Mutants of a minibinder against a bacterial YbgC/FadM family acyl-CoA thioesterase

The target was a bacterial acyl-CoA thioesterase of the YbgC/FadM family. Its binding site was a patch of β-strands and neighbouring loops, and the binder was a 92-residue miniprotein. All structures and binding outcomes were computed, and none came from measurement.

Target sequence: MHVYAVRIYYEDTDHSGVVYHANYLKYFERAREHLLGPDELVRLLKDQGVGFVVYKASLTFRAGATFGDVVEIRTDPRLVSDYRVAFTQNAHRQSDGELLVEGELDLVCVDANKQLVKLPASVTGQL

Starting binder sequence: SEEELDIKKMKFVVQLKAKVEEYFGNAIVLVFVNEKNELEVEVASDKGRAYFKFTIDKDFNLTKIKKLAPSSEEIAEKLLEIVLEVLEEVKQ

In silico complex, binder last:
Amino acid sequence: MHVYAVRIYYEDTDHSGVVYHANYLKYFERAREHLLGPDELVRLLKDQGVGFVVYKASLTFRAGATFGDVVEIRTDPRLVSDYRVAFTQNAHRQSDGELLVEGELDLVCVDANKQLVKLPASVTGQL
Amino acid sequence: SEEELDIKKMKFVVQLKAKVEEYFGNAIVLVFVNEKNELEVEVASDKGRAYFKFTIDKDFNLTKIKKLAPSSEEIAEKLLEIVLEVLEEVKQ
């Protein structure tokens, strides 16, 4: 299990004082990039033109985070096939451990022509 | 086979996303798999000019279209054209 922490600022929240739901997609993406290695992701793009695309996603919003909270994104990857990696990504408030958001996301890789390709060996070797 | 079907689904989604983004710019394409193993695809432009839900069965036939917000007939027709084009490409 990999942990990535995000501090919540006013700009992350709506007028009701809770984090916009769509922001969790951004926090989850950063957490995945941190897990896989941002330098490796840059190398894959530069050398092979390979990038990740979300194939499917399911998010359940259980509770809101507010200004000043630290949100821990807890990520567990799982190989599904040569083409697809699944991520269980859950957001917890650091102070009390409360589960805020549950996520299941499947990602695939495309080449520079946006064609589906197998997951790179550098990615599957980490998992 | 189940693996071949899974690959075709992934090809459909990535190719659909690429073509939708080419025409609409920054657009959101969300995909769910329902209990019948069908793809339920929501397409929304980043400015709300198009918002549709498509259902694609396991044989890659478009079985349902639902308009989720008002849009012009031209936008609806173009989006349908894109979906049908991608379905045909994936079937090959």

The site comprised target strand residues Val53 to Ser58, Arg84, Val108 and Val110, with loop residues Tyr83, Lys114, Gln115 and Leu116. The starting binder met it through helix 1 and strand 1. Mutations were made only in the binder, and each mutant was compared with the baseline, the best design up to that point.

(1) Ile7→Trp/Met10→Gln changed two residues of helix 1. Ile7 had rested against target Tyr83, and Met10 had lain among target Tyr55, Tyr83, Arg84, Val108 and Leu116. The prediction was a large reduction in binding, and the mutant was set aside. No reliable complex was obtained. A polar amide may have suited the largely hydrophobic pocket poorly, or the indole may have crowded target Tyr83, but the two effects were not separated.

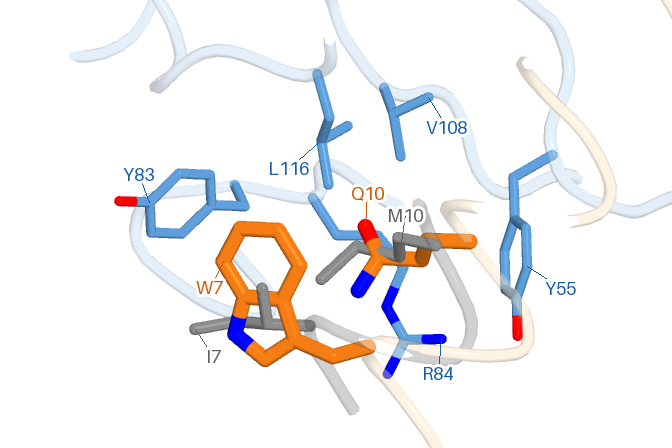
Ile7→Trp and Met10→Gln with target Tyr55, Tyr83, Arg84, Val108 and Leu116, the old side chains in gray, the new in orange and the target residues in blue. The close-ups each come from a single predicted structure, whose polar contacts are dashed; the text follows the consensus of the predictions, so the two can differ.

(2) Met10→Val altered only the residue that reached between target Tyr55, Tyr83, Arg84, Val108 and Leu116. Its modelled effect, relative to the baseline, was to reduce binding greatly, and it was not kept. The binder could not be placed with confidence. Valine is hydrophobic but short and β-branched, so it probably left much of the pocket empty.

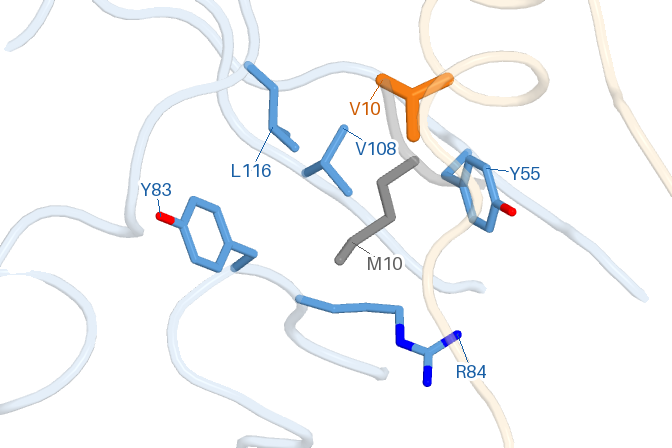
Met10→Val with target Tyr55, Tyr83, Arg84, Val108 and Leu116.

(3) Asp6→Leu/Lys9→Arg/Lys17→Arg replaced three charged residues of helix 1. Asp6 had formed a salt bridge with target Arg84, Lys9 had leaned on target Tyr55, and Lys17 had touched target Val53 while hydrogen-bonding to the backbone of target Val54. The combination was expected to lower affinity sharply and was dropped. Its binding geometry was uncertain. Leucine cannot form the salt bridge, which may have contributed, although either arginine could also have been responsible.

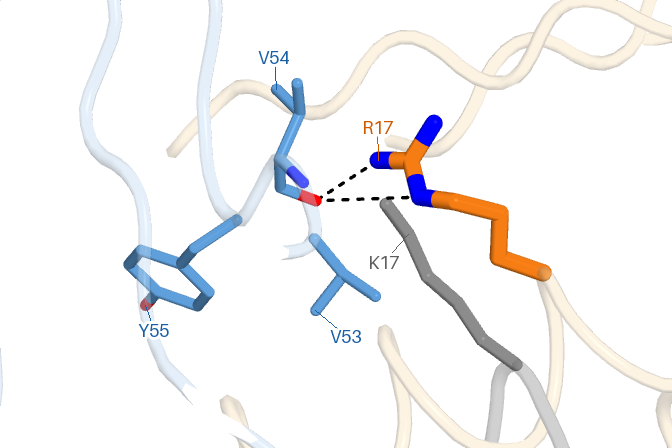
Lys17→Arg with target Val53, Val54 and Tyr55.

(4) Val14→Phe enlarged a helix 1 residue that had sat against target Val110 and Leu116. With the binder carrying it, affinity was predicted to fall steeply, so valine stayed. No dependable arrangement of the two chains emerged. The aromatic ring was probably too large for a position where the helix ran close to the target.

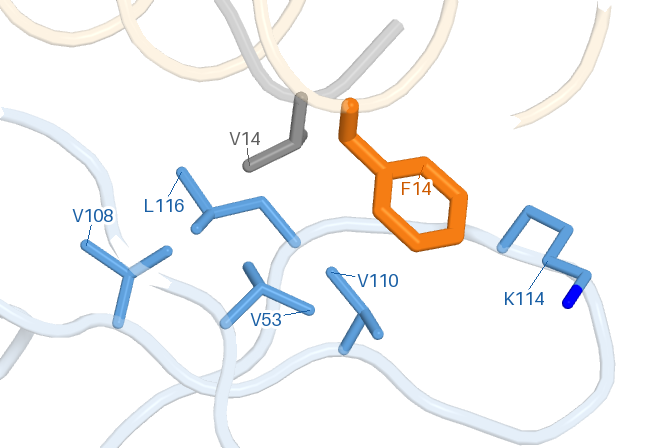
Val14→Phe with target Val53, Val108, Val110, Lys114 and Leu116.

(5) Val14→Leu put a different aliphatic side chain at the same contact with target Val110 and Leu116. What it produced in the calculation was much weaker binding, and the baseline was unchanged. The new contacts could not be assigned. Because leucine is also hydrophobic and only one carbon larger, the result suggested a tight limit on size or shape.

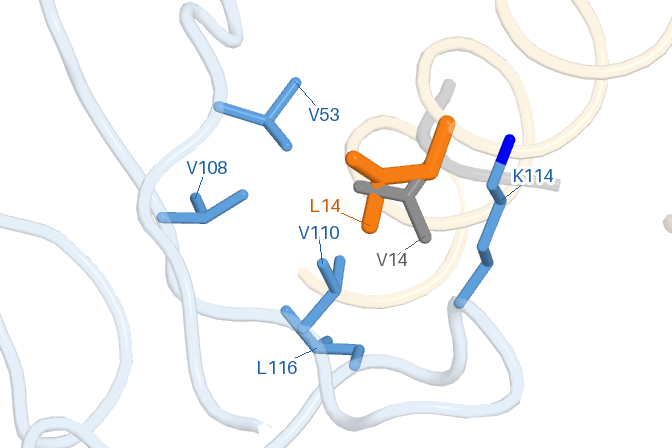
Val14→Leu with target Val53, Val108, Val110, Lys114 and Leu116.

(6) Val13→Met/Val33→Glu combined a change in helix 1, where Val13 had touched target Tyr55, with one in strand 1, where Val33 had touched target Lys56. The pair seemed unfavorable to predicted binding and was not retained. The complex was poorly defined, so there was no evidence that the glutamate paired with the target lysine. The longer methionine may have fitted badly, or the strand may have needed its valine.

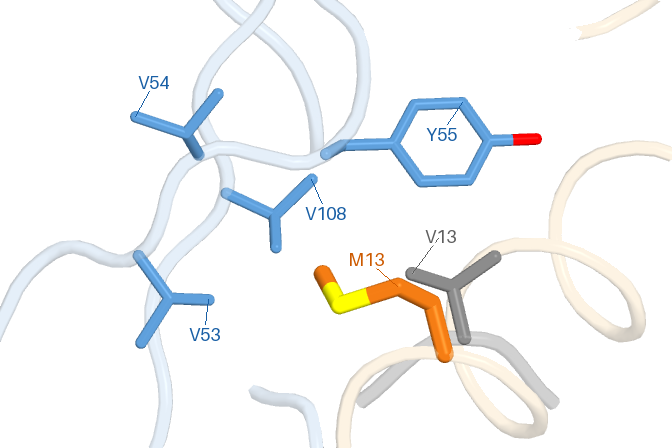
Val13→Met with target Val53, Val54, Tyr55 and Val108.

(7) Val14→Arg introduced a long, charged side chain where valine had met target Val110 and Leu116. The computed verdict was severely reduced binding, and the mutant was discarded. No trustworthy bound structure resulted. Excess size would account for arginine, leucine and phenylalanine alike, and placing a charge against hydrophobic residues may have added to the cost.

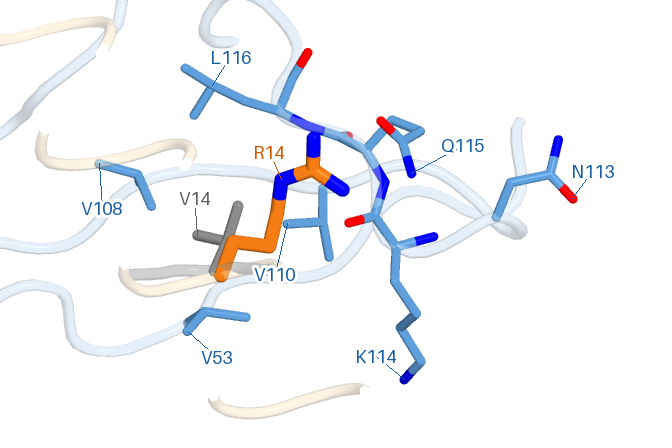
Val14→Arg, laid onto the earlier design's pose, with target Val53, Val108, Val110 and Asn113 to Leu116.

(8) Met10→Trp placed the largest aromatic side chain where methionine had contacted target Tyr55, Tyr83, Arg84, Val108 and Leu116. Relative to the baseline, it reduced modelled binding greatly and was not carried forward. The binder's position on the target was unresolved. The rigid, fused rings probably could not follow the space that the flexible methionine had occupied.

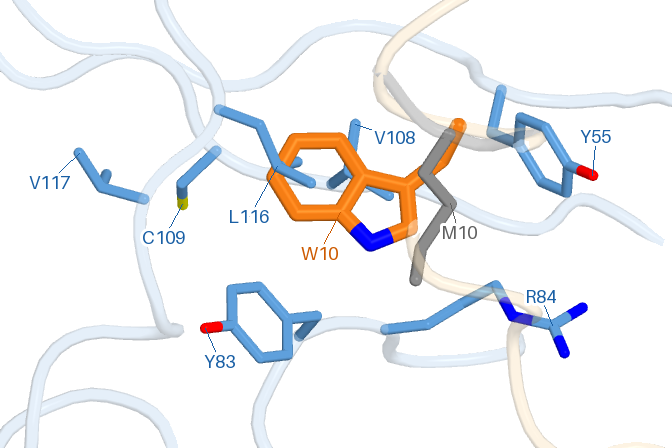
Met10→Trp, laid onto the earlier design's pose, with target residues including Tyr55, Tyr83, Arg84, Val108 and Leu116.

(9) Met10→Tyr put a phenol ring into the same pocket, between target Tyr55, Tyr83, Arg84, Val108 and Leu116. It was expected to leave affinity about intact, and the baseline kept methionine. Tyr10 touched the same target residues and added a hydrogen bond to target Arg84. Binder Val14 gained contact with target Val53, while binder Asp6 lost its salt bridge to target Arg84. A single ring apparently offered the reach that valine lacked without the breadth of tryptophan, and the gains and loss may have offset one another.

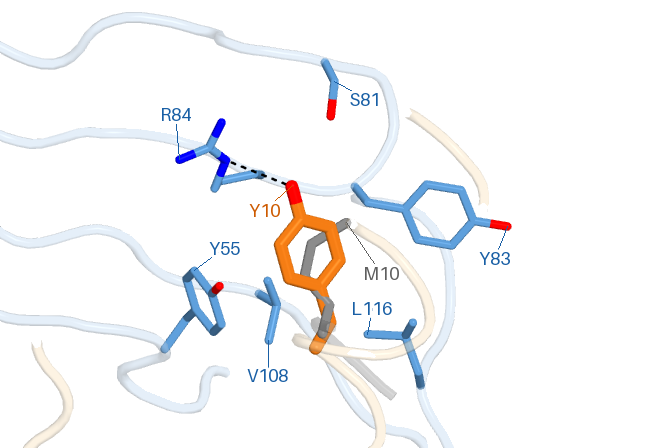
Met10→Tyr with target Tyr55, Ser81, Tyr83, Arg84, Val108 and Leu116.

(10) Ile65→Leu changed a loop residue that had made no persistent contact with the target. With this mutation in the binder, affinity was predicted to rise, and the mutant became the baseline. Leu65 likewise made no lasting contact, so the interface did not explain the gain. An effect on the binder's own packing or loop conformation was possible.

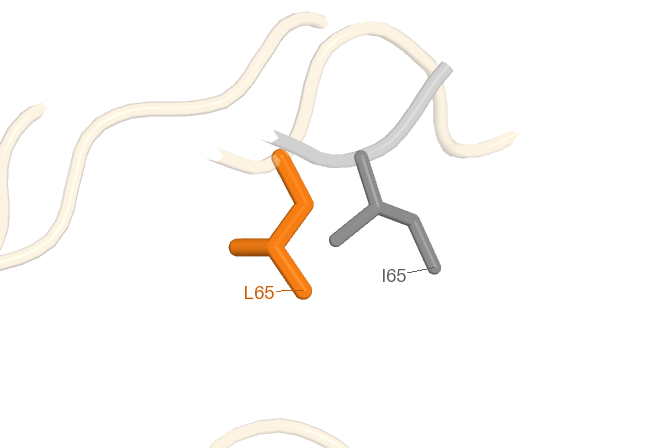
Ile65→Leu, with no target residue near enough to be drawn.

(11) Met10→Ile/Lys11→Phe/Phe32→Trp was made on the Leu65 baseline. Met10 had filled its pocket beside target Tyr55 and Tyr83, its helix neighbour Lys11 had lain against target Leu116, and Phe32 in strand 1 had touched target Ser58. The result was far weaker computed binding, and none of the three was kept. No credible complex was available for inspection. β-Branched isoleucine may have shared the shortcoming of valine at position 10, though the two new aromatic residues could also have interfered.

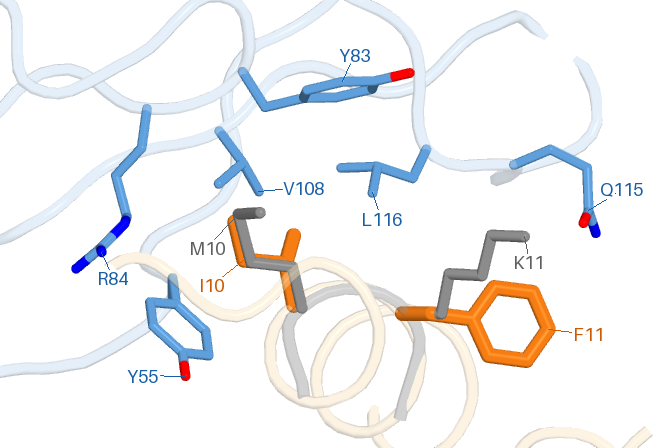
Met10→Ile and Lys11→Phe, laid onto the earlier design's pose, with target Tyr55, Tyr83, Arg84, Val108, Gln115 and Leu116.

(12) Lys9→Asn/Phe32→Lys/Val43→Ile replaced the residue against target Tyr55, the one against target Ser58, and a strand 2 residue with no regular target partner, respectively. The set seemed inconsequential for predicted binding and was not adopted. Asn9 still rested on target Tyr55, Lys32 only grazed target Ala57 and Ser58, and Ile43 remained off the interface. Neither a positive charge at position 9 nor a ring at position 32 appeared indispensable in this combination.

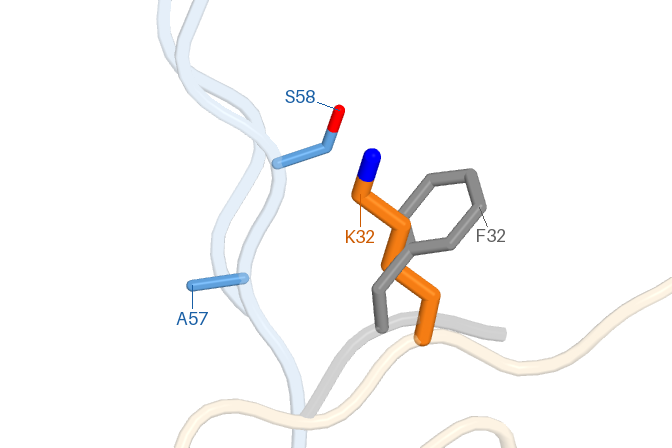
Phe32→Lys with target Ala57 and Ser58.

(13) Asp6→Glu/Lys9→Tyr/Glu22→Asp lay wholly in helix 1. Asp6 had paired with target Arg84, Lys9 had touched target Tyr55, and Glu22 had had no stable target contact. The prediction was enhanced binding, and all three entered the baseline. Glu6 kept the salt bridge, Tyr9 lay against target Tyr55, and Asp22 stayed out of contact. Binder Val33 gained packing and a backbone hydrogen bond with target Tyr55, and binder Val14 recovered contact with target Leu116. In exchange, binder Lys17 lost its hydrogen bond to target Val54, and binder Val31 lost its contact with target Lys56 and its backbone bond to target Ala57. The longer glutamate may have let the binder settle differently along the target strand, but no mutation was tested alone.

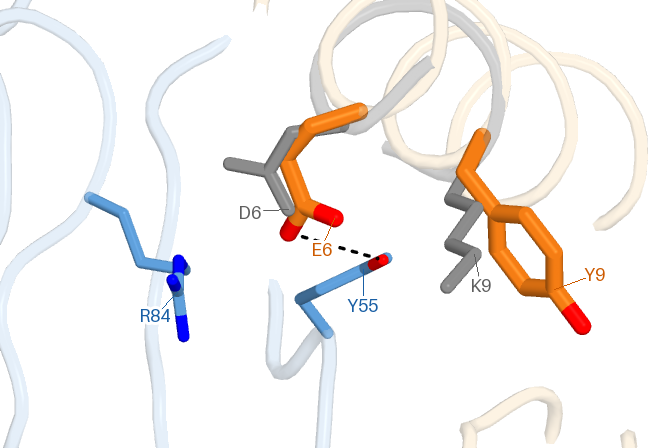
Asp6→Glu and Lys9→Tyr with target Tyr55 and Arg84.

(14) Phe32→Asp/Asn37→Asp/Leu68→Ile affected strands 1, 2 and 5. In the new baseline Phe32 had rested on target Ala57, Asn37 had hydrogen-bonded to target Lys56, and Leu68 had lain outside the interface. Their joint effect was to reduce modelled binding greatly, and the baseline stood. Asp32 only brushed target Lys56, and neither Asp37 nor Ile68 held a target contact. Binder Val33 lost its packing and backbone bond with target Tyr55, and binder Val14 left target Leu116. Binder Val31 instead met target Tyr55 and Lys56, and binder Gln15 bonded to target Gln115. Neither acid formed a salt bridge with the target lysine, and aspartate's low strand propensity may have disturbed the pairing.

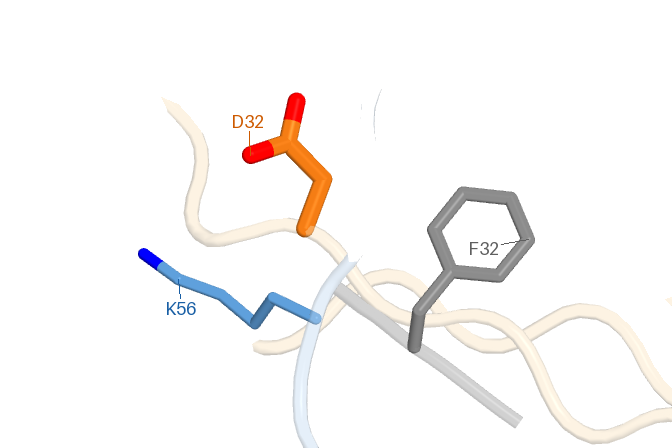
Phe32→Asp, with the old binder laid onto the new pose, beside target Lys56.

(15) Phe52→Leu shrank a strand 3 residue that had not consistently touched the target. It was expected to lower affinity, and phenylalanine was retained. Leu52 had no steady partner on the target either, leaving the loss unexplained by contacts. The ring may have supported the binder's fold.

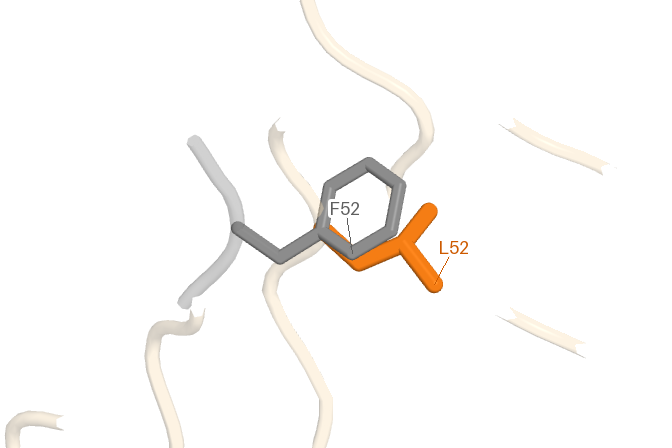
Phe52→Leu, with no target residue near enough to be drawn.

(16) Glu6→Thr/Ile7→Val/Phe32→Val shortened the residues that had, respectively, paired with target Arg84 and touched target Tyr83 and Ala57. For a binder carrying all three, affinity was predicted to fall sharply, and they were rejected. Thr6 no longer held on to the target, Val7 still met target Tyr83, and Val32 made only glancing contact with target Val54 and Tyr55. Binder Met10 lost target Val108 and binder Val14 lost target Leu116, although binder Gln15 gained a hydrogen bond to target Gln115. The missing salt bridge and looser hydrophobic packing plausibly acted together.

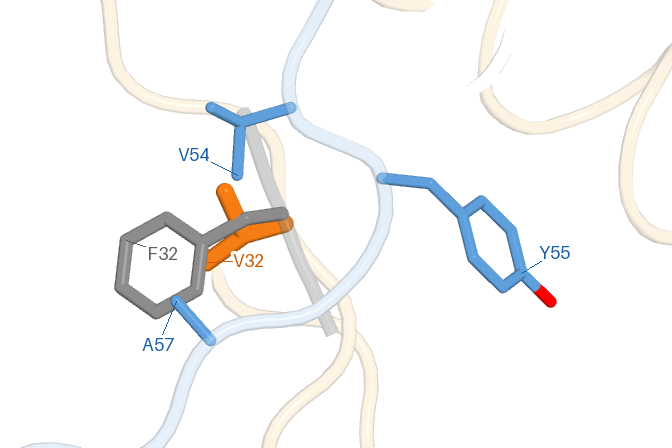
Phe32→Val with target Val54, Tyr55 and Ala57.

(17) Ala18→Arg/Phe32→His changed a helix 1 residue that had sat against target Lys114 and the strand residue on target Ala57. What the pair produced was much weaker predicted binding, and it was not kept. Arg18 still touched target Lys114, whereas His32 had no lasting contact. Binder Val14 lost target Val53 and Leu116, and binder Val33 lost its backbone bond to target Tyr55. New contacts from binder Gln15 to the target Lys114 backbone, and from binder Val31 to target Tyr55 and Lys56, evidently did not compensate. A bulky cation beside a lysine may have displaced the helix, but the histidine's share was unknown.

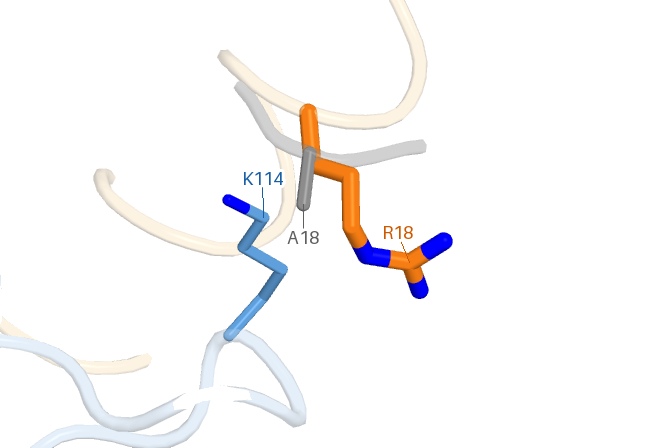
Ala18→Arg with target Lys114.

(18) Tyr9→Lys/Thr63→Ser restored lysine where tyrosine had lain against target Tyr55, and changed a strand 4 residue outside the interface. The pair seemed favorable to computed binding and became the baseline. Lys9 maintained the contact with target Tyr55, Ser63 remained off the interface, and binder Glu6 now also packed against target Tyr55. The flexible lysine may have left more room for Glu6, although an indirect effect of Ser63 could not be excluded.

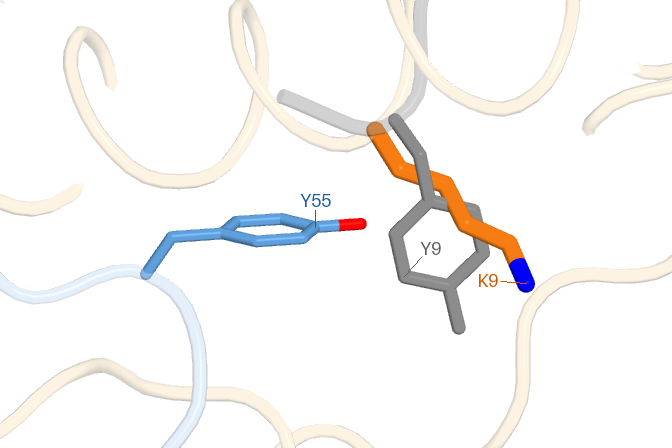
Tyr9→Lys with target Tyr55.

(19) Lys9→Gln/Phe32→Tyr replaced the lysine on target Tyr55 and added a hydroxyl to the ring on target Ala57. The prediction was a large reduction in binding, and the baseline was retained. Gln9 scarcely reached target Tyr55, and Tyr32 had no stable target contact. Binder Glu6 lost its packing and hydrogen bond with target Tyr55, and binder Val33 lost its backbone bond to the same residue. Binder Lys17 returned to target Val53 and Val54, and binder Val31 to target Lys56. The grip around target Tyr55 appeared to have loosened. Polar residues at both positions had been tolerated in mutant 12, on an earlier baseline, so polarity alone was an unlikely cause.

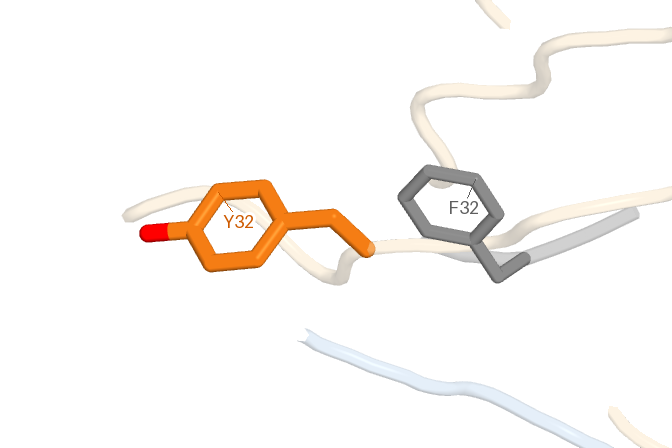
Phe32→Tyr, with the old binder laid onto the new pose and no target residue near enough to be drawn.

The best design was mutant 18, which differed from the start by Asp6→Glu/Glu22→Asp/Thr63→Ser/Ile65→Leu. Its predicted binding was far better than that of the starting binder, and its interface was modelled with confidence.

Final binder sequence: SEEELEIKKMKFVVQLKAKVEDYFGNAIVLVFVNEKNELEVEVASDKGRAYFKFTIDKDFNLSKLKKLAPSSEEIAEKLLEIVLEVLEEVKQ

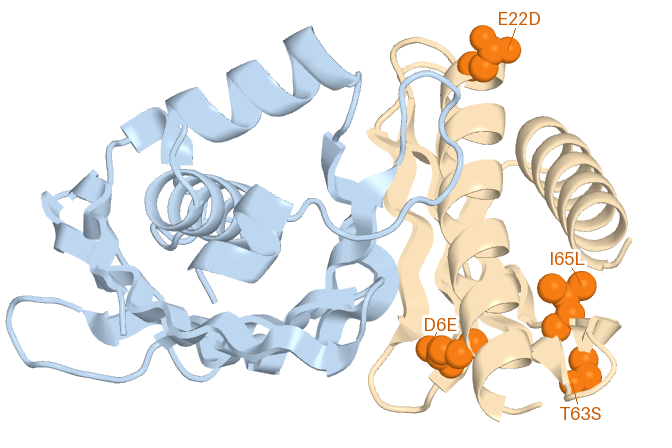
The whole final complex, with the target in pale blue, the binder in pale orange and the side chains that differ from the start as orange spheres.

Taken together, the predictions favored a closely fitted helix beside a strand that paired with the target. Binder position 10 needed a long, mostly hydrophobic side chain among target Tyr55, Tyr83, Arg84, Val108 and Leu116. Methionine and tyrosine served about equally, whereas valine and tryptophan were strongly disfavored. Position 14 favored valine against target Val53, Val110 and Leu116, and every larger replacement tried, even leucine, fared far worse. Binder Ile7, Lys11, Val13 and Ala18 completed the helical face, though none was varied alone.

Around this core, the favored design used Glu6 to reach both target Arg84 and Tyr55, Lys9 to lie against target Tyr55, and Val33 to form backbone hydrogen bonds with target Tyr55 and Ala57. Combinations that removed the acid at position 6, added acids to the contacting strands or broke the backbone bond to target Tyr55 all lowered predicted binding. Phenylalanine was the safest choice at binder position 32, although it was never changed alone and lysine was tolerated in one combination. Away from the interface, the predictions favored Leu65 and Phe52 in the binder, for reasons the contacts did not reveal.